# A nanobody against a 2EXR domain-containing protein

An arginine on a β-strand, offering both its backbone and its long side chain to a partner, was the most distinctive residue of this site on a 2EXR domain-containing protein from *Purpureocillium lilacinum*. The binder was a nanobody (VHH). All structures and binding effects described here were model predictions, and experiments might show otherwise.

Target sequence: MATFERFPLLPLELRQRVWELTVEPRLVEVRFKLDHDENPDGKPKALHVTSSTPVPATLHTCREARTHGLSMYQRAFTIGAEPRYVWVNYEMDTISVGDTSLSLIDAEKLLIRRLRTERAGIGVFETHTQGDGMSASFMRIG

Starting nanobody: EVQLVESGGGLVQAGGSLRLSCVASGITLRNNNLAWYRQPPGNERDWVATIYRGLTGYADSVKGRFTVSRDNAKNTLYLQMNSLEPEDTATYYCWDNNAGIWGQGTLVTVSS

Folding the sequences together gives this model.
């Protein structure tokens, strides 16, 4: 990819538009590291969230990009004994939790518009909502 | 300096009520994704309630008893806790998902 060496010379408004255009919908993988030592064979407690999804580039490219990224992304999935977080854009991202118990994402379920879940041996499901108090959902088996 | 400061905790009898406050300084709470969490003694920090724009949500264990609200003029997040039970005993924390900061916590003890 060609380097845009003249980017710093652009007016601030144009640079902000460039940062806005770099925000794309992502598939955000959300899993949890669980602690089984306290409850052998019982329901494990979460230590913290884990994710293989990279941090959005706008949050670590430069200070200007980070300032814009902080207006677009929020920290999420902070439950657990050793809280961590994952960056999420609730309007654009699809959140993929695998077979994670939905009780671990209660805080975020309110805001998630596109949720992907899995059930081993059955399939992959997506739920979509409009965020206006009305819900639309469809099931997908993959 | 950016801070969230909780207050309003204390000792209360089962069935009683408390109102927690979380006052922000150095940031504006308007339009932020705000939440209350609680940490029972010896346990992990659990989600209690969220307010974001016009949406509120509650953990099943508190739904119908707790109400989260925000006063933008006072830059303050509230948690009204009614019909308190001994299982509600915990340190309560406010959390700003946008700013990434926790308050110091306020202890609520519910006696039977």
């Amino acid at each position: 990819m060609a380097t845009f060496e003249r980017f710093p010379l652009l007016p601030l408004e144009l640079r902000q538009r460039v940062w806005e255009l770099t925000v794309e919908p992502r598939l955000v993988e959300v899993r949890f590291k669980l602690d089984h030592d306290e409850n052998p064979d019982g329901k494990p407690k979460a230590l913290h969230v884990t994710s293989s999804t990279p941090v959005p580039a706008t949050l670590h490219t430069c200070r200007e990009a980070r300032t814009h990224g902080l207006s677009m992304y929020q920290r999420a999935f902070t439950i657990g004994a050793e809280p961590r977080y994952v960056w999420v854009n609730y309007e654009m991202d699809t959140i993929s939790v695998g077979d994670t118990s939905l009780s671990l994402i209660d805080a975020e379920k309110l805001l998630i518009r596109r949720l992907r879940t899995e059930r081993a041996g059955i399939g992959v499901f997506e739920t979509h909502t409009q965020g206006d108090g009305m819900s639309a959902s469809f099931m997908r088996i993959g | 300096e950016v801070q969230l400061v909780e207050s309003g905790g204390g000792l209360v009898q089962a069935g009683g009520s408390l109102r927690l406050s979380c006052v922000a300084s150095g940031i504006t709470l308007r339009n932020n994704n705000l939440a209350w969490y609680r940490q029972p003694p010896g346990n992990e920090r659990d989600w209690v309630a969220t307010i974001y724009r016009g949406l509120t949500g509650y953990a099943d264990s508190v739904k119908g008893r707790f109400t989260v609200s925000r006063d933008n003029a006072k830059n303050t997040l509230y948690l009204q806790m009614n019909s308190l039970e001994p299982e509600d005993t915990a340190t309560y924390y406010c959390w700003d998902n946008n700013a990434g900061i926790w308050g110091q916590g306020t202890l609520v003890t519910v006696s039977s």

Residues were numbered sequentially along each chain, without an antibody scheme. The arginine, target R75, met the nanobody's third binding loop, CDR3. Neighbouring target Q74 formed hydrogen bonds with CDR1 and CDR2, and CDR2 also covered the target's helical leucines, L110 and L111. The framework reached target K45, T78 and nearby residues. Each variant was compared with the parent sequence, the best design up to that point.

## CDR3 at the target strand

The first mutation was N to T at position 97, where the asparagine lay against target R75 and shared a backbone-to-backbone hydrogen bond with it. Predicted binding with threonine worsened. T97 kept both interactions and added contact with target Q74, so the contacts did not explain the loss.

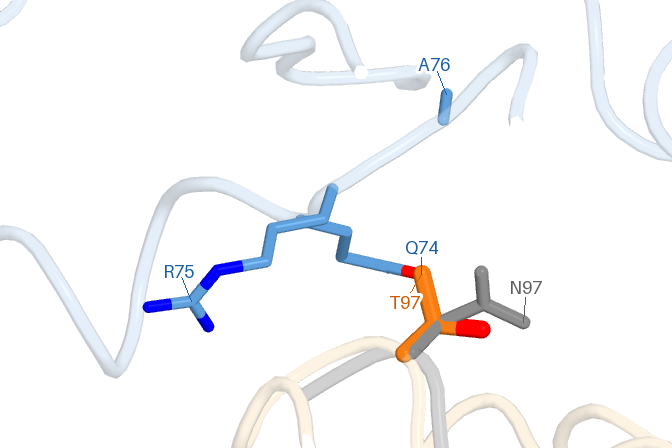
N to T at position 97, with the old side chain gray, the new one orange, and target Q74, R75 and A76 blue. Each close-up shows one of several predicted models, with close polar atoms joined by dashes; the description keeps to bonds found in a majority of the models.

The same asparagine beside target R75 was next changed from N to W. Modelled affinity after this mutation was greatly reduced. The nanobody could not be placed reliably on the target, perhaps because an indole was too bulky so near the strand. N97 stayed.

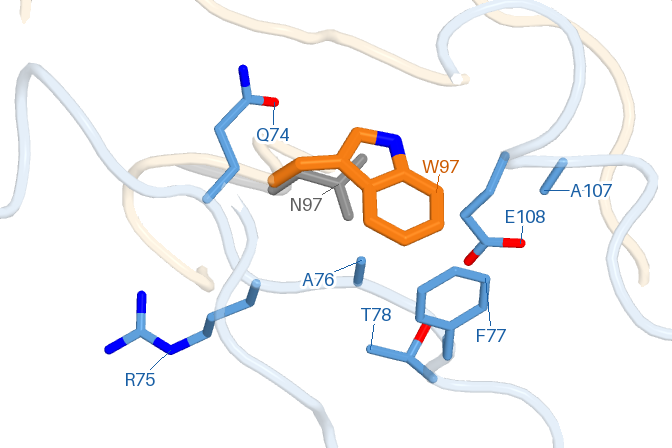
N to W at position 97, with target Q74 through T78, A107 and E108.

## CDR2 and the helical leucines

T to Q at position 50 replaced a threonine that rested on target L110. Set against the parent sequence, this variant was a weaker predicted binder. Glutamine contacted target A107 instead, suggesting that a longer, more polar side chain was a poor substitute beside the leucine. Threonine was retained.

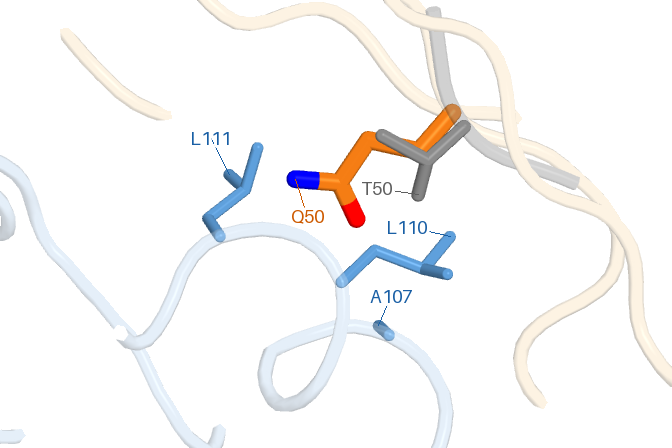
T to Q at position 50, with target A107, L110 and L111.

L to Y at position 55 was examined with A to V at position 99. The leucine had packed against target L110, while the alanine only grazed target R75. Computed binding was diminished, and neither mutation was kept. Y55 touched target L110 and D132, and the V99 backbone hydrogen-bonded to target R75. These added contacts left the decline unexplained.

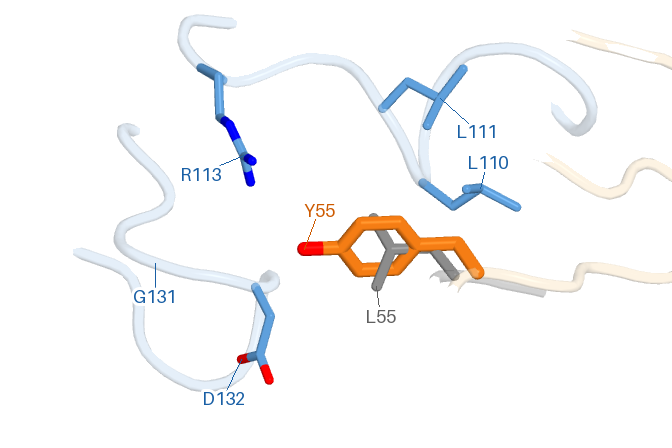
L to Y at position 55, with target L110, L111 and D132.

Y to L at position 52 came with G to V at position 100. The tyrosine had hydrogen-bonded to target Q74 and covered target L111; the glycine had scarcely reached target R75. Predicted binding with the pair worsened sharply, and it was dropped. No dependable bound arrangement emerged. Losing the aromatic ring and its hydroxyl may have mattered, as may restricting the CDR3 backbone with valine.

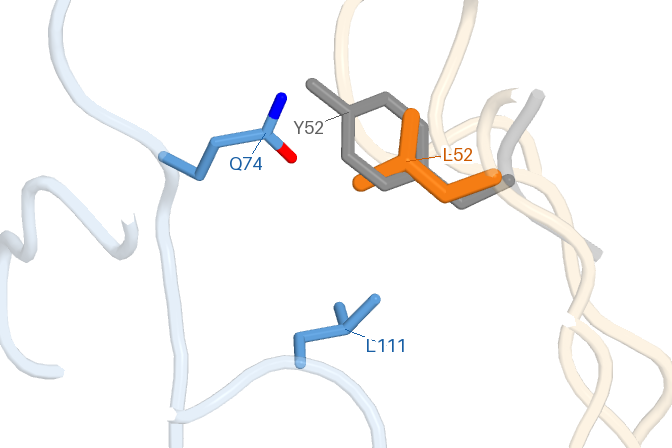
Y to L at position 52, with target Q74 and L111.

T to I at position 56 altered a residue in marginal contact with target L110. Expected affinity after the mutation was improved, and I56 entered the parent sequence. Isoleucine touched that leucine just as lightly. Removing a hydroxyl near a hydrophobic patch, or subtly reshaping CDR2, might have helped, but no new contact accounted for the gain.

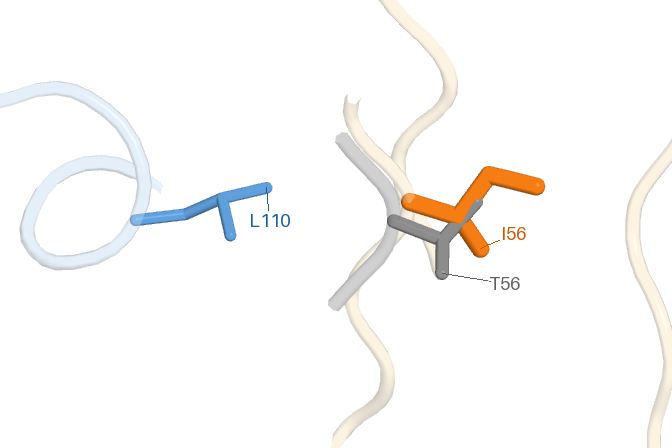
T to I at position 56, with target L110.

## Around target Q74

Y to W at position 52 was combined with N to L at position 98. In this parent, Y52 hydrogen-bonded to target Q74 and packed against it and target L111. N98 also leaned on target Q74, while its backbone bonded to target R75. The variant was a stronger predicted binder than its parent, and both mutations were carried forward.

W52 covered target Q74 and L111 without the hydrogen bond, and L98 reached target L70 while keeping its backbone bond. Elsewhere, binder Y37, L55 and N97 gained packing against target T78, L111 and Q74, respectively. Binder N43 lost its hydrogen bond to target K45, T50 left target L110, and N97 lost its backbone-to-backbone bond with target R75. Better nonpolar coverage plausibly outweighed these losses, although neither mutation could be credited alone.

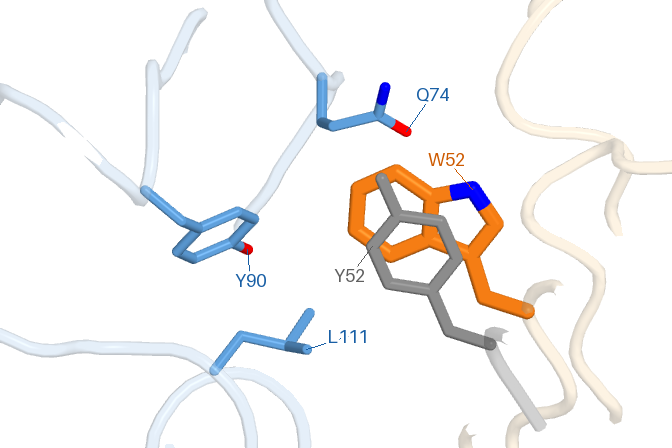
Y to W at position 52, with target Q74, Y90 and L111.

Next, N to A at position 33 was examined with L to F at position 98. N33, in CDR1, had hydrogen-bonded to target Q74, and L98 had engaged target L70 and R75. Modelled binding was severely diminished, and the parent stood. The complex had no trustworthy geometry. Alanine could not supply the side-chain hydrogen bond, and the rigid phenyl ring may have fitted badly in leucine's place.

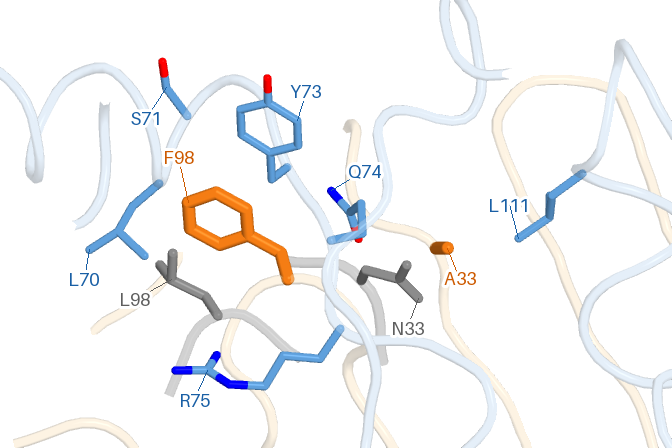
L to F at position 98 and N to A at position 33, with target L70, Q74, R75 and L111.

The same partners of target Q74, L70 and R75 were then changed differently: N to D at position 33 and L to Q at position 98. Predicted binding with these mutations worsened greatly, and both were discarded. D33 only brushed target Q74, and Q98 only brushed target R75. Binder Y37, W52 and L55 also lost packing against target T78, Q74 and L111, respectively. Aspartate lacks asparagine's donor group, and glutamine is a polar partner for a leucine, so either could have loosened the wider interface.

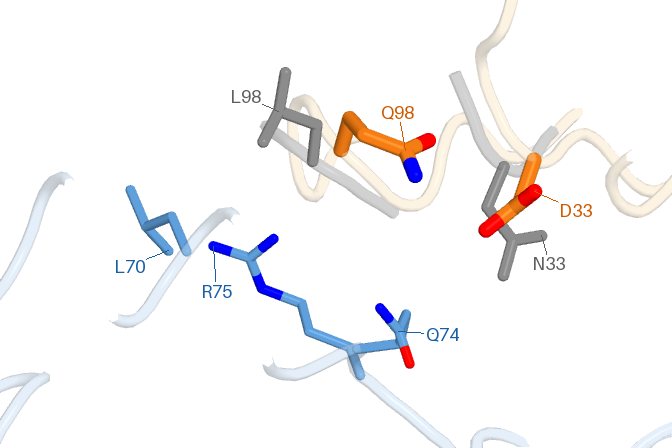
L to Q at position 98 and N to D at position 33, with target L70, Q74 and R75.

## Across the three binding loops

R to S at position 30 changed a CDR1 residue with no persistent target contact. Computed affinity afterwards was essentially unchanged, and R30 was retained. Serine made no lasting contact either, which probably explained why size and charge mattered little here.

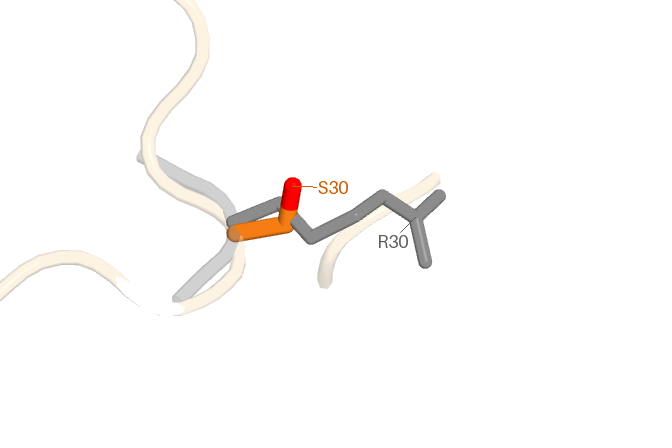
R to S at position 30, with no target residue near enough to be drawn.

L to F at position 55 enlarged a side chain lying across target L110 and L111. Set against the parent sequence, the variant was a roughly equivalent predicted binder, so L55 stayed. Phenylalanine covered the same leucines, and binder W52 gained contact with target Y90. The patch apparently accepted either nonpolar shape without rewarding extra size.

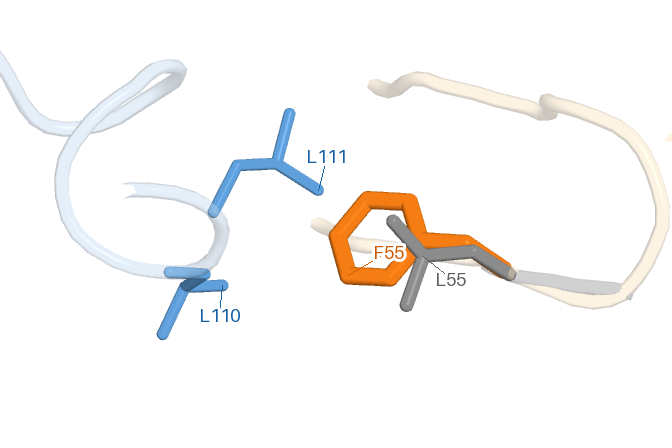
L to F at position 55, with target L110 and L111.

G to E at position 100 was examined alone, at the glycine that skirted target R75. Expected binding was drastically diminished, and glycine was kept. No convincing placement was found, despite the possibility of pairing glutamate with the arginine. CDR3 may have needed glycine's small size or unusual backbone freedom to sit properly.

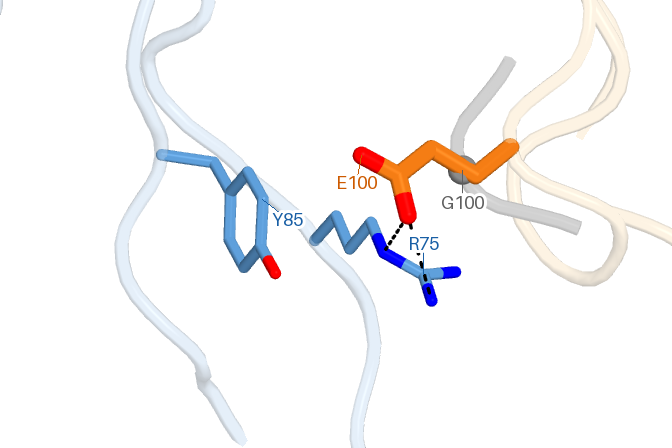
G to E at position 100, with target R75 and Y85.

N to R at position 33 accompanied L to I at position 55, changing the hydrogen-bond partner of target Q74 and the cover over target L110 and L111. Modelled binding with the pair worsened, leaving the parent in place. R33 hydrogen-bonded to target Q74, Y90 and the R75 backbone, and lay against target L111. I55 touched target L111 but no longer L110. The cost of partly burying a charge, or the lost leucine contact, may have outweighed the new bonds.

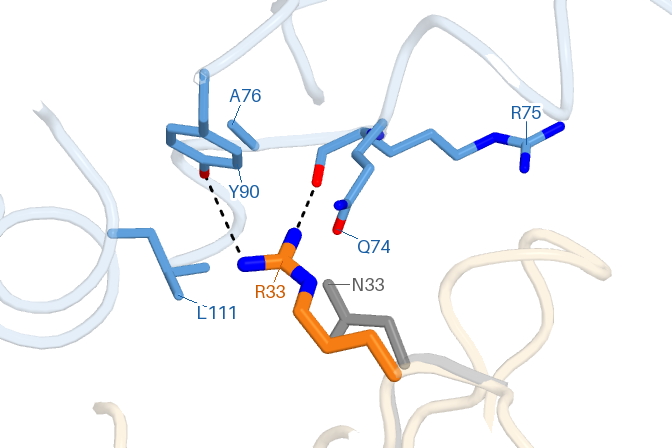
N to R at position 33, with target Q74, R75, Y90 and L111.

G to L at position 57 was paired with G to R at position 100. These glycines had made only glancing contact with target L110 and R75, respectively. Predicted affinity after the mutations was greatly reduced, and neither was adopted. The binding mode became uncertain. This fitted a need for glycine at position 100, leaving the effect of L57 unresolved.

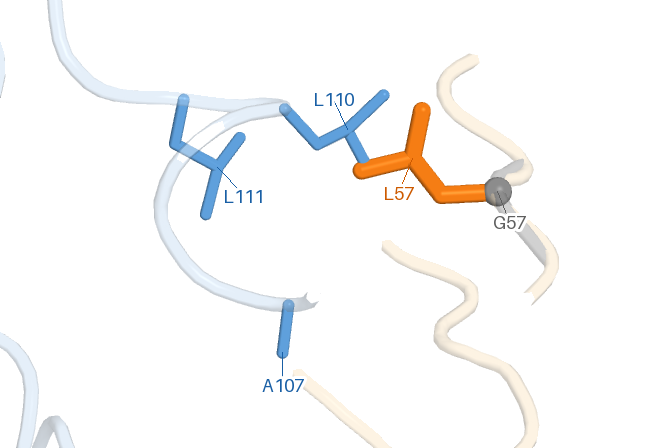
G to L at position 57, overlaid on the parent's pose, with target A107, L110 and L111.

W to Y at position 52 was joined by G to Y at position 100. The tryptophan had covered target Q74 and L111, and the glycine had just reached target R75. This variant was a far weaker predicted binder than the parent sequence and was set aside. Y52 regained its hydrogen bond to target Q74 and touched target L111, Y100 lay against target R75 and Y85, and binder T50 returned to target L110. However, framework Y37 lost its hydrogen bond to target T78 and its packing against target T78 and I79. Because Y52 had been tolerated earlier, a likely explanation was that replacing the glycine shifted the nanobody's seating.

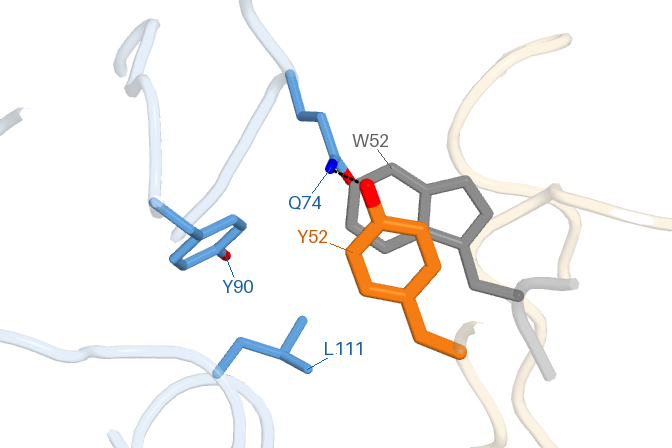
W to Y at position 52, with target Q74, Y90 and L111.

## The whole interface

The best design carried T to I at position 56, Y to W at position 52 and N to L at position 98. It was predicted to bind far better than the starting nanobody, with a confidently modelled interface.

Final nanobody: EVQLVESGGGLVQAGGSLRLSCVASGITLRNNNLAWYRQPPGNERDWVATIWRGLIGYADSVKGRFTVSRDNAKNTLYLQMNSLEPEDTATYYCWDNLAGIWGQGTLVTVSS

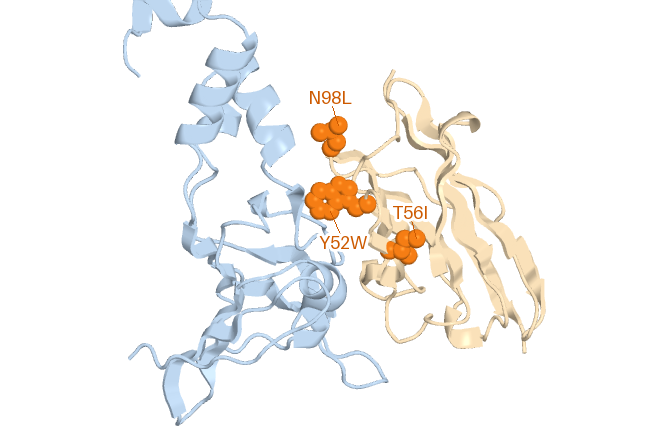
The final complex, with the target pale blue, the binder pale orange and side chains differing from the start as orange spheres.

The predictions favored a binder that combined hydrogen bonds to target Q74 and R75 with nonpolar cover for the nearby leucines. Compact amides served the strand: binder N33 bonded to target Q74, and N97, preferred over threonine and tryptophan, bonded to target R75. A large aromatic at position 52 and leucine at 98, favored as a pair, covered target L111 and L70. Position 55 accepted leucine or phenylalanine, and position 56 did better with isoleucine than threonine.

Residues that were never varied supplied much of the remaining interface. Binder Y37, W95 and W102 gathered around target T78, W47 lay on target D106 and A107, and binder G42, E44 and R45 met target K45 and the loop from G80 to P83.

The predictions argued against replacing binder G100, since every variant that did so fared far worse, although only glutamate was tested alone. They also disfavored glutamine at position 50 and all the paired mutations that removed N33. Additional contacts alone did not ensure stronger predicted binding; the favored design kept its two strand-facing asparagines and the CDR3 glycine while placing hydrophobic side chains around them.